# Side-chain swaps in a minibinder against a HEPN domain protein

The surface the binder covers is formed by helices from near both ends of the target's sequence and by the basic loop at its C-terminus. The target is a HEPN domain-containing protein from Eubacteriales, and the binder is a helical minibinder of 85 residues.

Target sequence: MSRARKGGRDSLYYYKWLDKALLDLQAARILMTWNGDTCNIAFHCQQAIEKALKGYLLFKTGRHFDGHNLTYLCRQAVQQDEMFTEWLDESAALNNLYIETRYPTDLPVAIDEHACRQYFAMAENMFAAIRQELYDEGRPHKIKK

Starting binder: MSFEDELEEEEYFRESLRERLRKIAAQAEEQGGEPVDEEQIDAMAVATLYLVAPNEKIRAYYEKELKEFKEKDPEFYEFLMKMLQ

Modelled complex:
């Protein structure tokens, strides 16, 4: 069944991951602009990074990656491009934070506002870098006829 | 990819953002917010993509579109610039 998923649908699906990551980036930006809850901001940053990494890995390997482990996903991305090495520590920090904020409305611990801004900057930079690599490799979102 | 090819790929994301923003604007209007037209919707999408542009050519393209929008709707443009902080 993995062979049946290897066709044009698999190559198109990585843009869907990136699209959903972009929506989470927008949600985080809105929350940051109006001094929203730091737990919700961090949650959307984690979601954006998770989806961006899943899209990237599908693009590079043709395989779907599951789960919410940002440390694992970022390590897999490093195997594809060393540029992700600089994000390993921050991905691990967000991975731990995701476990603590899995139910963000129920979590009592406030997250540092400065750290949230750094996670947001990482999410934006990683998303832009992934799109740059997609464009540099000439991979369109649609298969041209 | 050529610059024209990259702009075609950008349109995929730009249209997706417009669709989401239309839903958000409609919900806000139902709750008493001001209506938002299609040019304002598109400017919001462009502003979002400007911040995460994949290269400098695409960033400059979005910047030019935002400057053109500013001439048409300077008040909404100032609102967008606060979102870009």
């Amino acid at each position: 069944m993995s062979r049946a998923r290897k066709g044009g649908r698999d190559s198109l699906y990585y843009y869907k991951w990136l699209d959903k990551a972009l929506l989470d980036l927008q949600a985080a930006r809105i929350l940051m602009t109006w001094n929203g809850d730091t737990c919700n901001i961090a949650f959307h940053c984690q979601q954006a990074i998770e989806k961006a990494l899943k899209g990237y890995l599908l693009f590079k390997t043709g395989r779907h990656f599951d789960g919410h482990n940002l440390t694992y996903l970022c390590r897999q991305a490093v195997q594809q491009d060393e540029m992700f090495t600089e994000w390993l520590d921050e991905s691990a920090a967000l991975n731990n934070l995701y476990i603590e904020t899995r139910y963000p409305t129920d979590l009592p611990v406030a997250i540092d506002e400065h750290a949230c801004r750094q996670y947001f900057a990482m999410a934006e930079n990683m998303f832009a870098a992934i799109r740059q690599e997609l464009y540099d490799e000439g991979r369109p979102h649609k298969i041209k006829k | 990819m050529s610059f024209e090819d990259e702009l075609e790929e950008e349109e995929y994301f730009r249209e997706s953002l417009r669709e989401r923003l239309r839903k958000i604007a409609a919900q806000a209007e139902e709750q008493g917010g001001e209506p938002v037209d299609e040019e304002q919707i598109d400017a919001m999408a462009v502003a979002t993509l400007y911040l995460v542009a994949p290269n400098e050519k695409i960033r400059a393209y979005y910047e030019k579109e935002l400057k053109e929008f500013k001439e048409k709707d300077p008040e909404f443009y100032e609102f967008l610039m606060k979102m870009l902080q």

All structures and outcomes here are computed, not measured, so a change in rank reflects only how favorably a model judges the predicted interface. Each mutant carries one or more swaps in the binder and is compared with the baseline, the best design so far.

## The early turns of helix 1 and the contact from helix 2

The mutant Glu10Lys/Leu21Phe ranks far worse than the starting design. In the baseline, the binder's Glu10 forms a salt bridge with target Arg131 and a hydrogen bond with target Tyr135, while its Leu21 only grazes target Gln26. The model cannot place the mutant with confidence. A positive lysine facing arginine is a plausible cause, although the swaps are not separated.

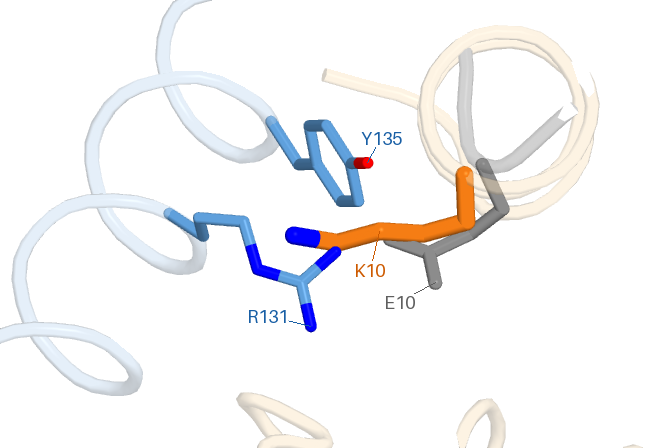
Glu10Lys, laid onto the baseline pose beside target Arg131 and Tyr135, with the old side chain gray, the new one orange and target residues blue. In every panel, a dashed line is a polar contact in that particular model; only those that persist from model to model count as bonds in the text.

Glu6Asp/Glu9Lys also ranks far worse. The binder's Asp6 stays against target Tyr135 and gains a salt bridge to target Arg139. Lys9 still lies on the target's Tyr15 and Tyr135, but gives up the glutamate's hydrogen bonds and its contact with target Pro140 and His141. Binder Met1 and Tyr12 lose contacts too. A positive charge may sit poorly near the basic loop, though either swap could be responsible.

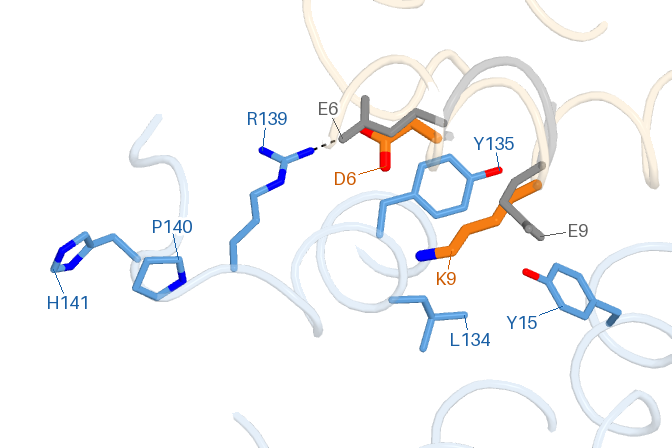
Glu6Asp and Glu9Lys with target Tyr15, Tyr135, Arg139, Pro140 and His141.

On its own, Glu6His ranks worse. Histidine keeps the packing on target Tyr135 and adds a hydrogen bond to it, but the binder's Met1 and Glu9 leave that ring, and Glu9 loses its hydrogen bond to target Tyr15. The new bond apparently does not repay the disturbance to its neighbors.

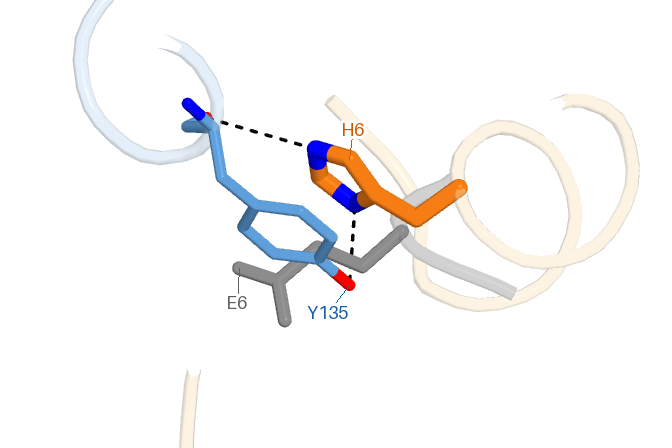
Glu6His beside target Tyr135.

With Glu10Pro/Leu51Val the design ranks far worse, and no reliable complex is predicted. Proline cannot reproduce the glutamate's bonds to target Arg131 and Tyr135, and it tends to break helices. Valine shortens a side chain in helix 2 that rests on target Arg29. The proline is the likelier culprit on chemical grounds.

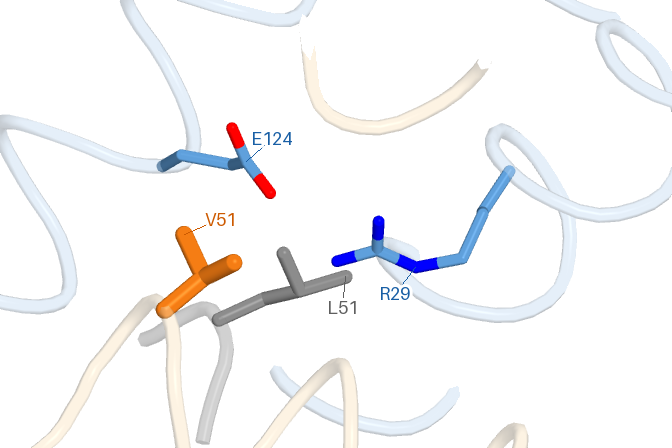
Leu51Val with target Arg29 and Glu124.

Glu9Leu/Leu51Val ranks better and becomes the baseline. The binder's Leu9 packs on target Tyr15 and Tyr135, where a nonpolar side chain may suit the aromatic rings. It lacks the glutamate's hydrogen bonds, so their loss alone is unlikely to explain the lysine result. Val51 only brushes target Arg29, which the binder's Met83 and Leu84 now reach from helix 4. The gain belongs to the pair, but valine is evidently tolerable at position 51.

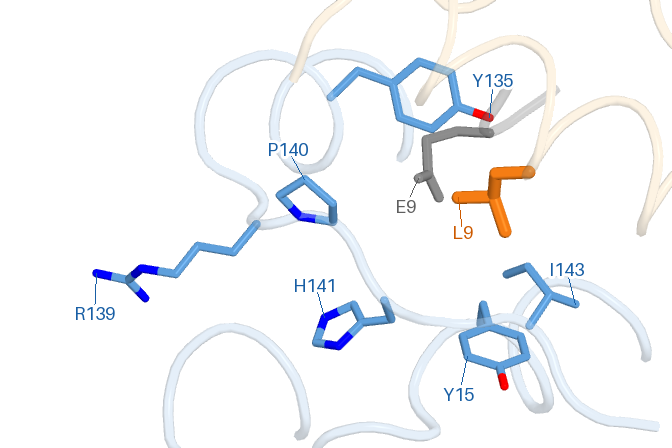
Glu9Leu among target Tyr15, Tyr135, Pro140 and His141.

## The middle of helix 1 and the ends of the binder

Leu17Trp/Arg20Tyr ranks far worse than this new baseline. The binder's Leu17 lies on target Leu22 and Gln26, whereas tryptophan leaves Leu22 and spreads over the target's Leu23, Gln26 and Ile30. Tyr20 keeps the arginine's packing on target Leu23 but not its hydrogen bond to that residue's backbone. Binder Met83 also lets go of target Arg29, suggesting that the added bulk shifts the fit.

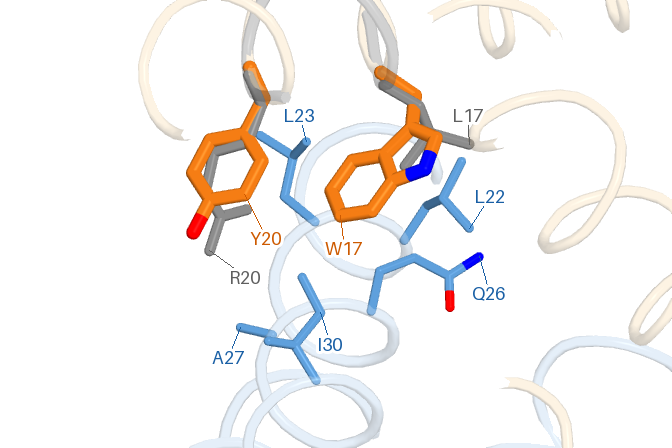
Leu17Trp and Arg20Tyr facing target Leu22, Leu23, Gln26 and Ile30.

Met1Glu/Met83Ala ranks worse. The binder's Met1 packs on target Tyr135, Gly138 and Arg139 and forms a backbone hydrogen bond with Tyr135, but glutamate makes no lasting contact. Ala83 keeps its backbone hydrogen bond to target Arg29 while losing the methionine's packing on that residue and on target Thr33. Both swaps remove nonpolar contact, and either may contribute.

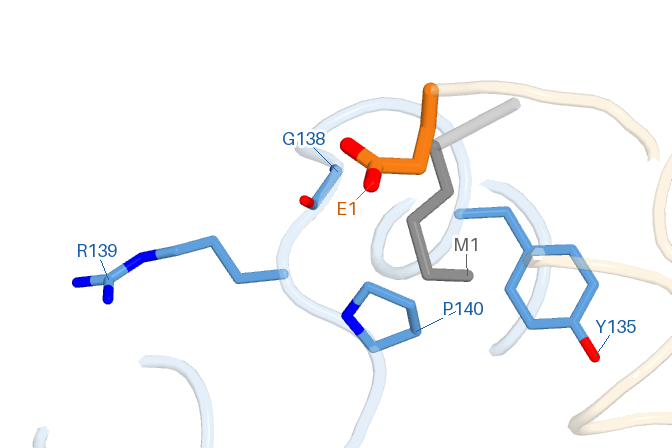
Met1Glu near target Tyr135, Gly138, Arg139 and Pro140.

The single swap Arg20Ser ranks better and is carried forward. Serine gives up the arginine's hydrogen bond and packing at target Leu23, and only skims Leu23 and the target's Gln26. The contacts do not explain the gain. A small, uncharged side chain may simply be easier to accommodate here.

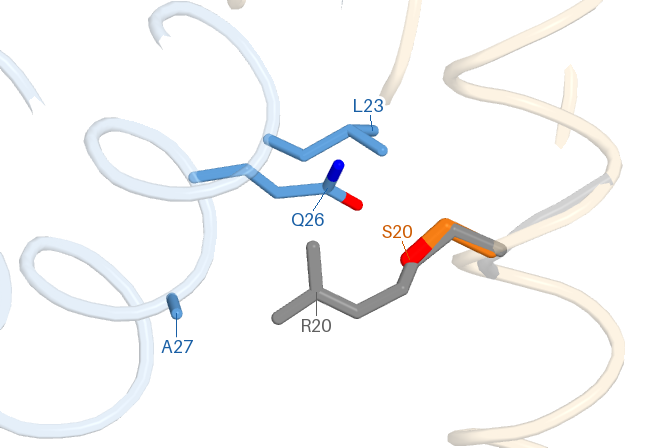
Arg20Ser beside target Leu23, Gln26 and Ala27.

Met1Leu/Phe13Glu ranks far worse. Leucine reproduces the methionine's contacts, which directs suspicion toward position 13. There the binder's phenylalanine covers target Leu18, Asp19 and Leu22. Glutamate loses Leu18 and brings a negative charge close to Asp19, a probable repulsion on an otherwise oily patch. Binder Leu49 also loses its contact with target Leu22.

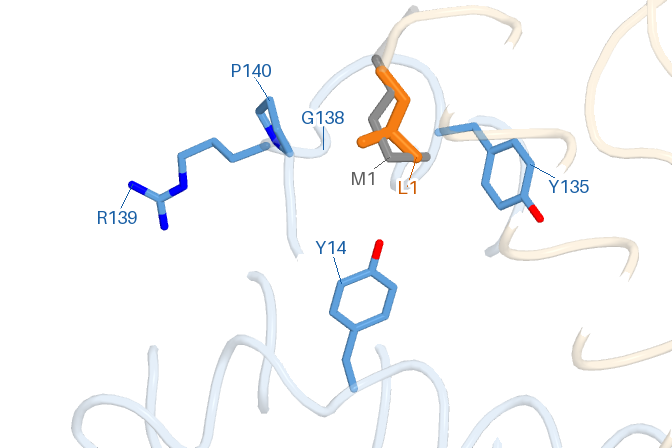
Met1Leu with target Tyr135, Gly138, Arg139 and Pro140.

## The end of helix 2 and the polar contacts of helix 1

Val52Ser/Pro54Gly likewise ranks far worse. The binder's Val52, in helix 2, packs on target Glu124 and Phe127, and Pro54, in the following loop, rests on target Arg131 and Tyr135. Serine keeps the backbone hydrogen bond to Arg131 and adds another from its side chain, but loses the packing, while glycine hardly reaches the target. Lost nonpolar contact and a more flexible loop probably outweigh the extra bond.

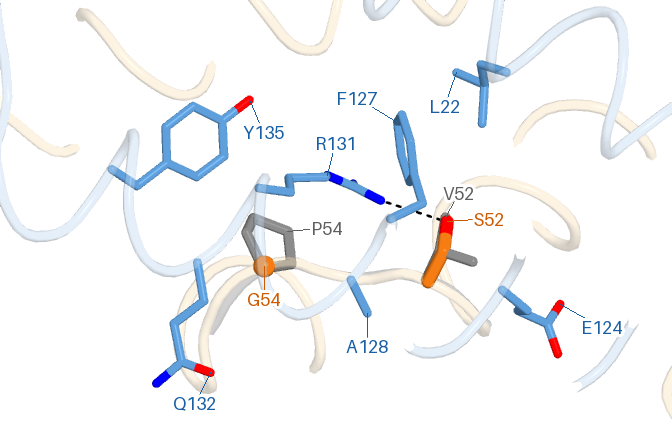
Val52Ser and Pro54Gly with target Glu124, Phe127, Arg131 and Tyr135.

For Glu10Trp/Ile24Val the rank is far worse, and the binder's placement becomes uncertain. Tryptophan is bulky and has no charge to pair with target Arg131. By comparison, valine only trims a side chain that makes glancing contact with target Gln26 and Ile30.

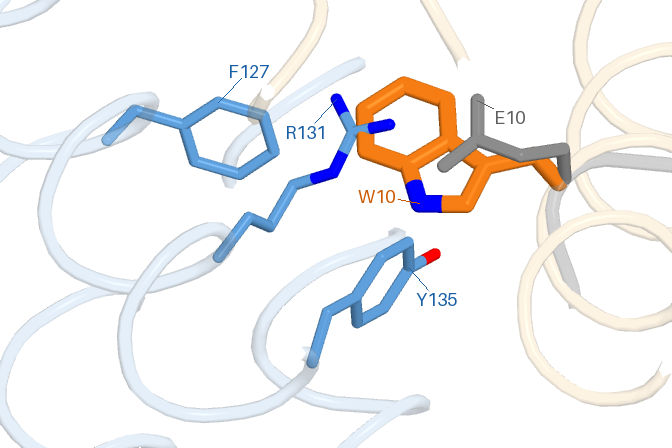
Glu10Trp, superposed on the baseline pose, with target Phe127, Arg131 and Tyr135.

Met1Glu/Ser16Lys ranks worse. Glutamate at the binder's N-terminus again fails to hold the target. Lys16 touches target Asp19 but loses the serine's hydrogen bond and forms no salt bridge, although binder Tyr12 gains a hydrogen bond to that aspartate. Opposite charges placed side by side do not necessarily pair. The shares of the two swaps remain unresolved.

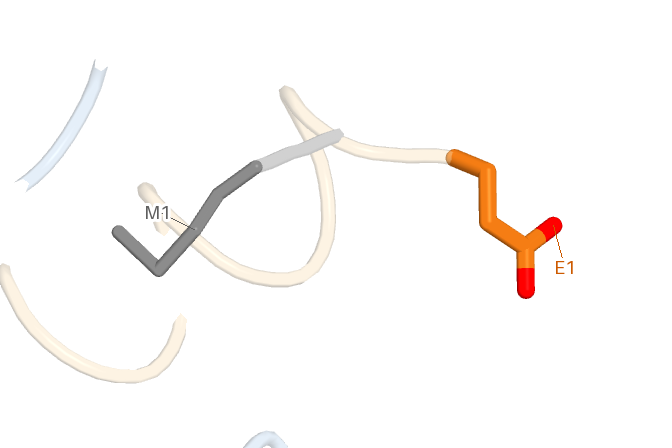
Met1Glu, with the old binder laid onto the new pose and no target residue near enough to draw.

Glu10Tyr/Leu21Tyr ranks far worse, with no dependable predicted arrangement. Tyrosine at position 10 can form hydrogen bonds but cannot replace the salt bridge to target Arg131, and at position 21 it enlarges a leucine that rests on target Gln26. Lysine, proline, tryptophan and tyrosine have now all accompanied this result at position 10, which points to the missing carboxylate.

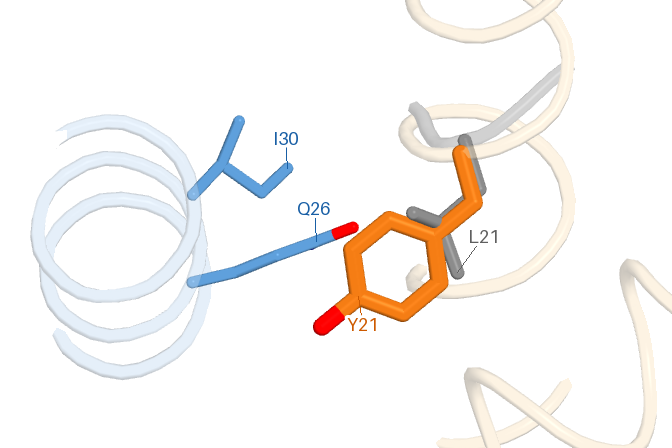
Leu21Tyr, overlaid on the baseline pose, near target Gln26 and Ile30.

## Along helix 1 and across to helix 2

Phe13Met/Val51Ala ranks about the same, and the baseline is kept. Methionine stays on target Leu18 and Leu22 and trades contact with the target's Asp19 for its Arg131. Alanine, like valine, only brushes target Arg29 and Glu124. Set beside the glutamate mutant, this suggests that position 13 needs a sizeable nonpolar side chain, though not necessarily a ring.

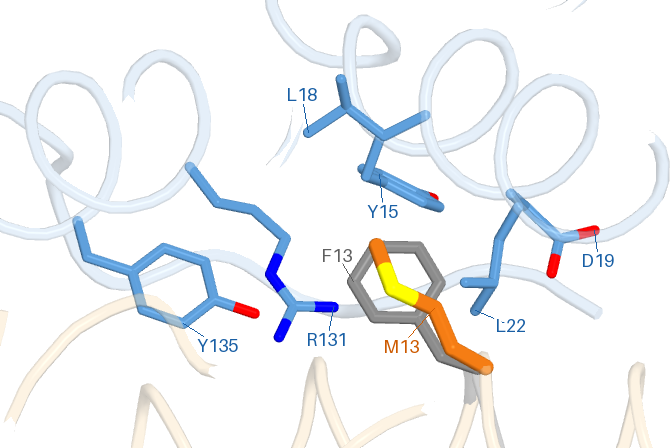
Phe13Met among target Tyr15, Leu18, Asp19, Leu22 and Arg131.

Ile24Val alone leaves the rank essentially unchanged and is not adopted. The isoleucine's faint contact with target Gln26 and Ile30 disappears at no evident cost. Because this swap is neutral by itself, the fall of Glu10Trp/Ile24Val can reasonably be assigned to the tryptophan.

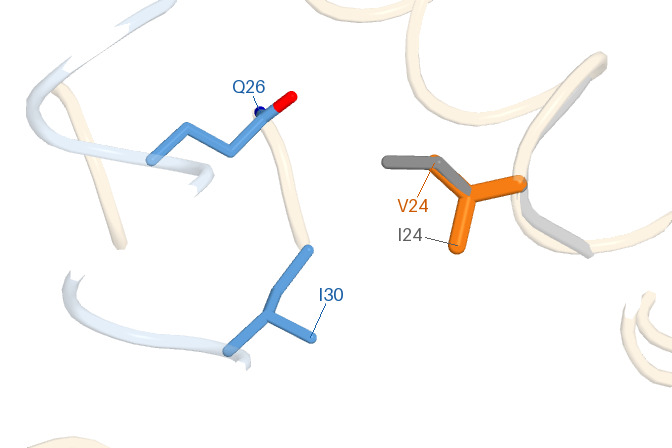
Ile24Val near target Gln26 and Ile30.

Glu6Ser/Leu17Lys ranks far worse. Serine still touches target Tyr135. Lysine keeps contact with target Leu22 but loses the target's Gln26, while binder Phe13 comes off Leu22 and binder Met83 stops packing on target Arg29. A charge on this nonpolar patch may disrupt the packing, but position 6 has already proved sensitive and could share the blame.

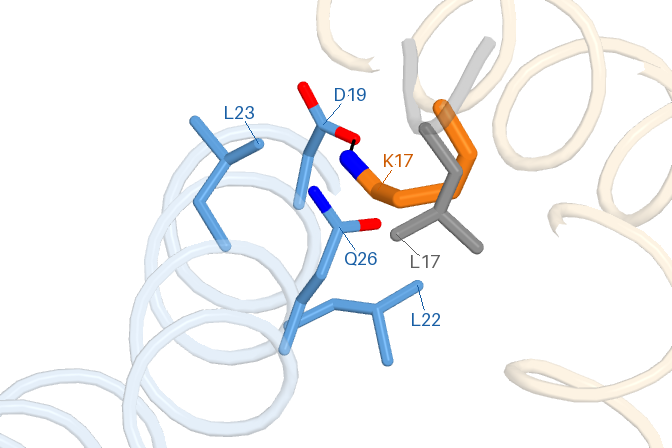
Leu17Lys with target Asp19, Leu22, Leu23 and Gln26.

Asp5Phe/Val51Ala ranks better and replaces the baseline. The binder's Asp5, early in helix 1, has no stable partner on the target, whereas phenylalanine packs on Pro140, His141 and Ile143 of the target's C-terminal loop. Ala51 remains marginal, and binder Phe79 gains contact with target Thr33. The ring probably helps by covering nonpolar surface on the loop, although it is not tested without the alanine.

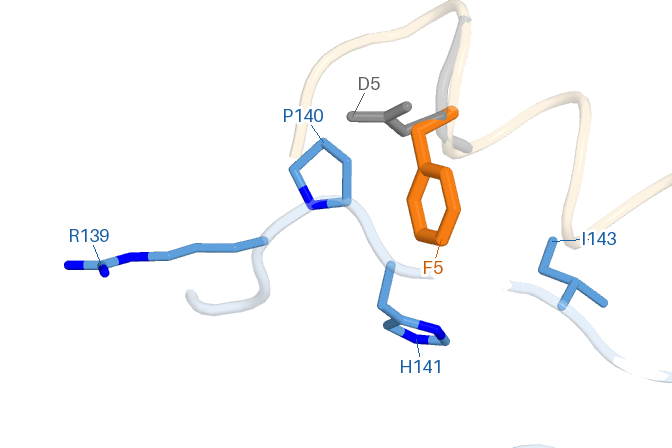
Asp5Phe with target Arg139, Pro140, His141 and Ile143.

## What the target asks of a binder

The best design carries Asp5Phe/Glu9Leu/Arg20Ser/Leu51Ala relative to the start. It ranks far better than the starting design, and its interface is predicted with confidence.

Final binder: MSFEFELELEEYFRESLRESLRKIAAQAEEQGGEPVDEEQIDAMAVATLYAVAPNEKIRAYYEKELKEFKEKDPEFYEFLMKMLQ

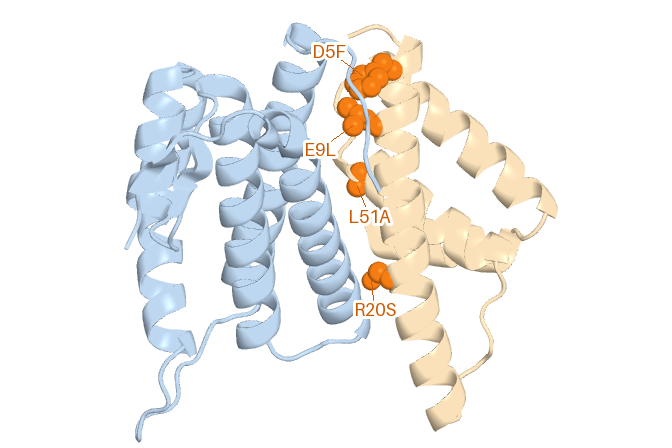
The final complex, with the target pale blue, the binder pale orange and the side chains that differ from the start as orange spheres.

The predictions favor a largely nonpolar interface built around the binder's Glu10, paired with target Arg131 and Tyr135. Near it, they favor Phe5 on the target's C-terminal loop, Leu9 on target Tyr15 and Tyr135, a nonpolar residue at position 1 and the original Glu6. Phenylalanine or methionine at position 13 and leucine at position 17 suit the patch around target Leu22.

Small polar residues fit further along helix 1, where in the final model Ser16 hydrogen-bonds to target Asp19 and Ser20 to target Gln26. Elsewhere in the binder, Val52 and Pro54 supply packing around target Phe127 and Arg131, and Met83 does so at target Arg29 and Thr33. Positions 24 and 51 tolerate smaller side chains.

Most of this evidence comes from paired swaps. With that caution, the predictions argue against removing the carboxylate at position 10, placing lysine at 9, 16 or 17 or glutamate at 1 or 13, adding bulky rings at 17 and 20, and trading snug nonpolar packing for an extra hydrogen bond.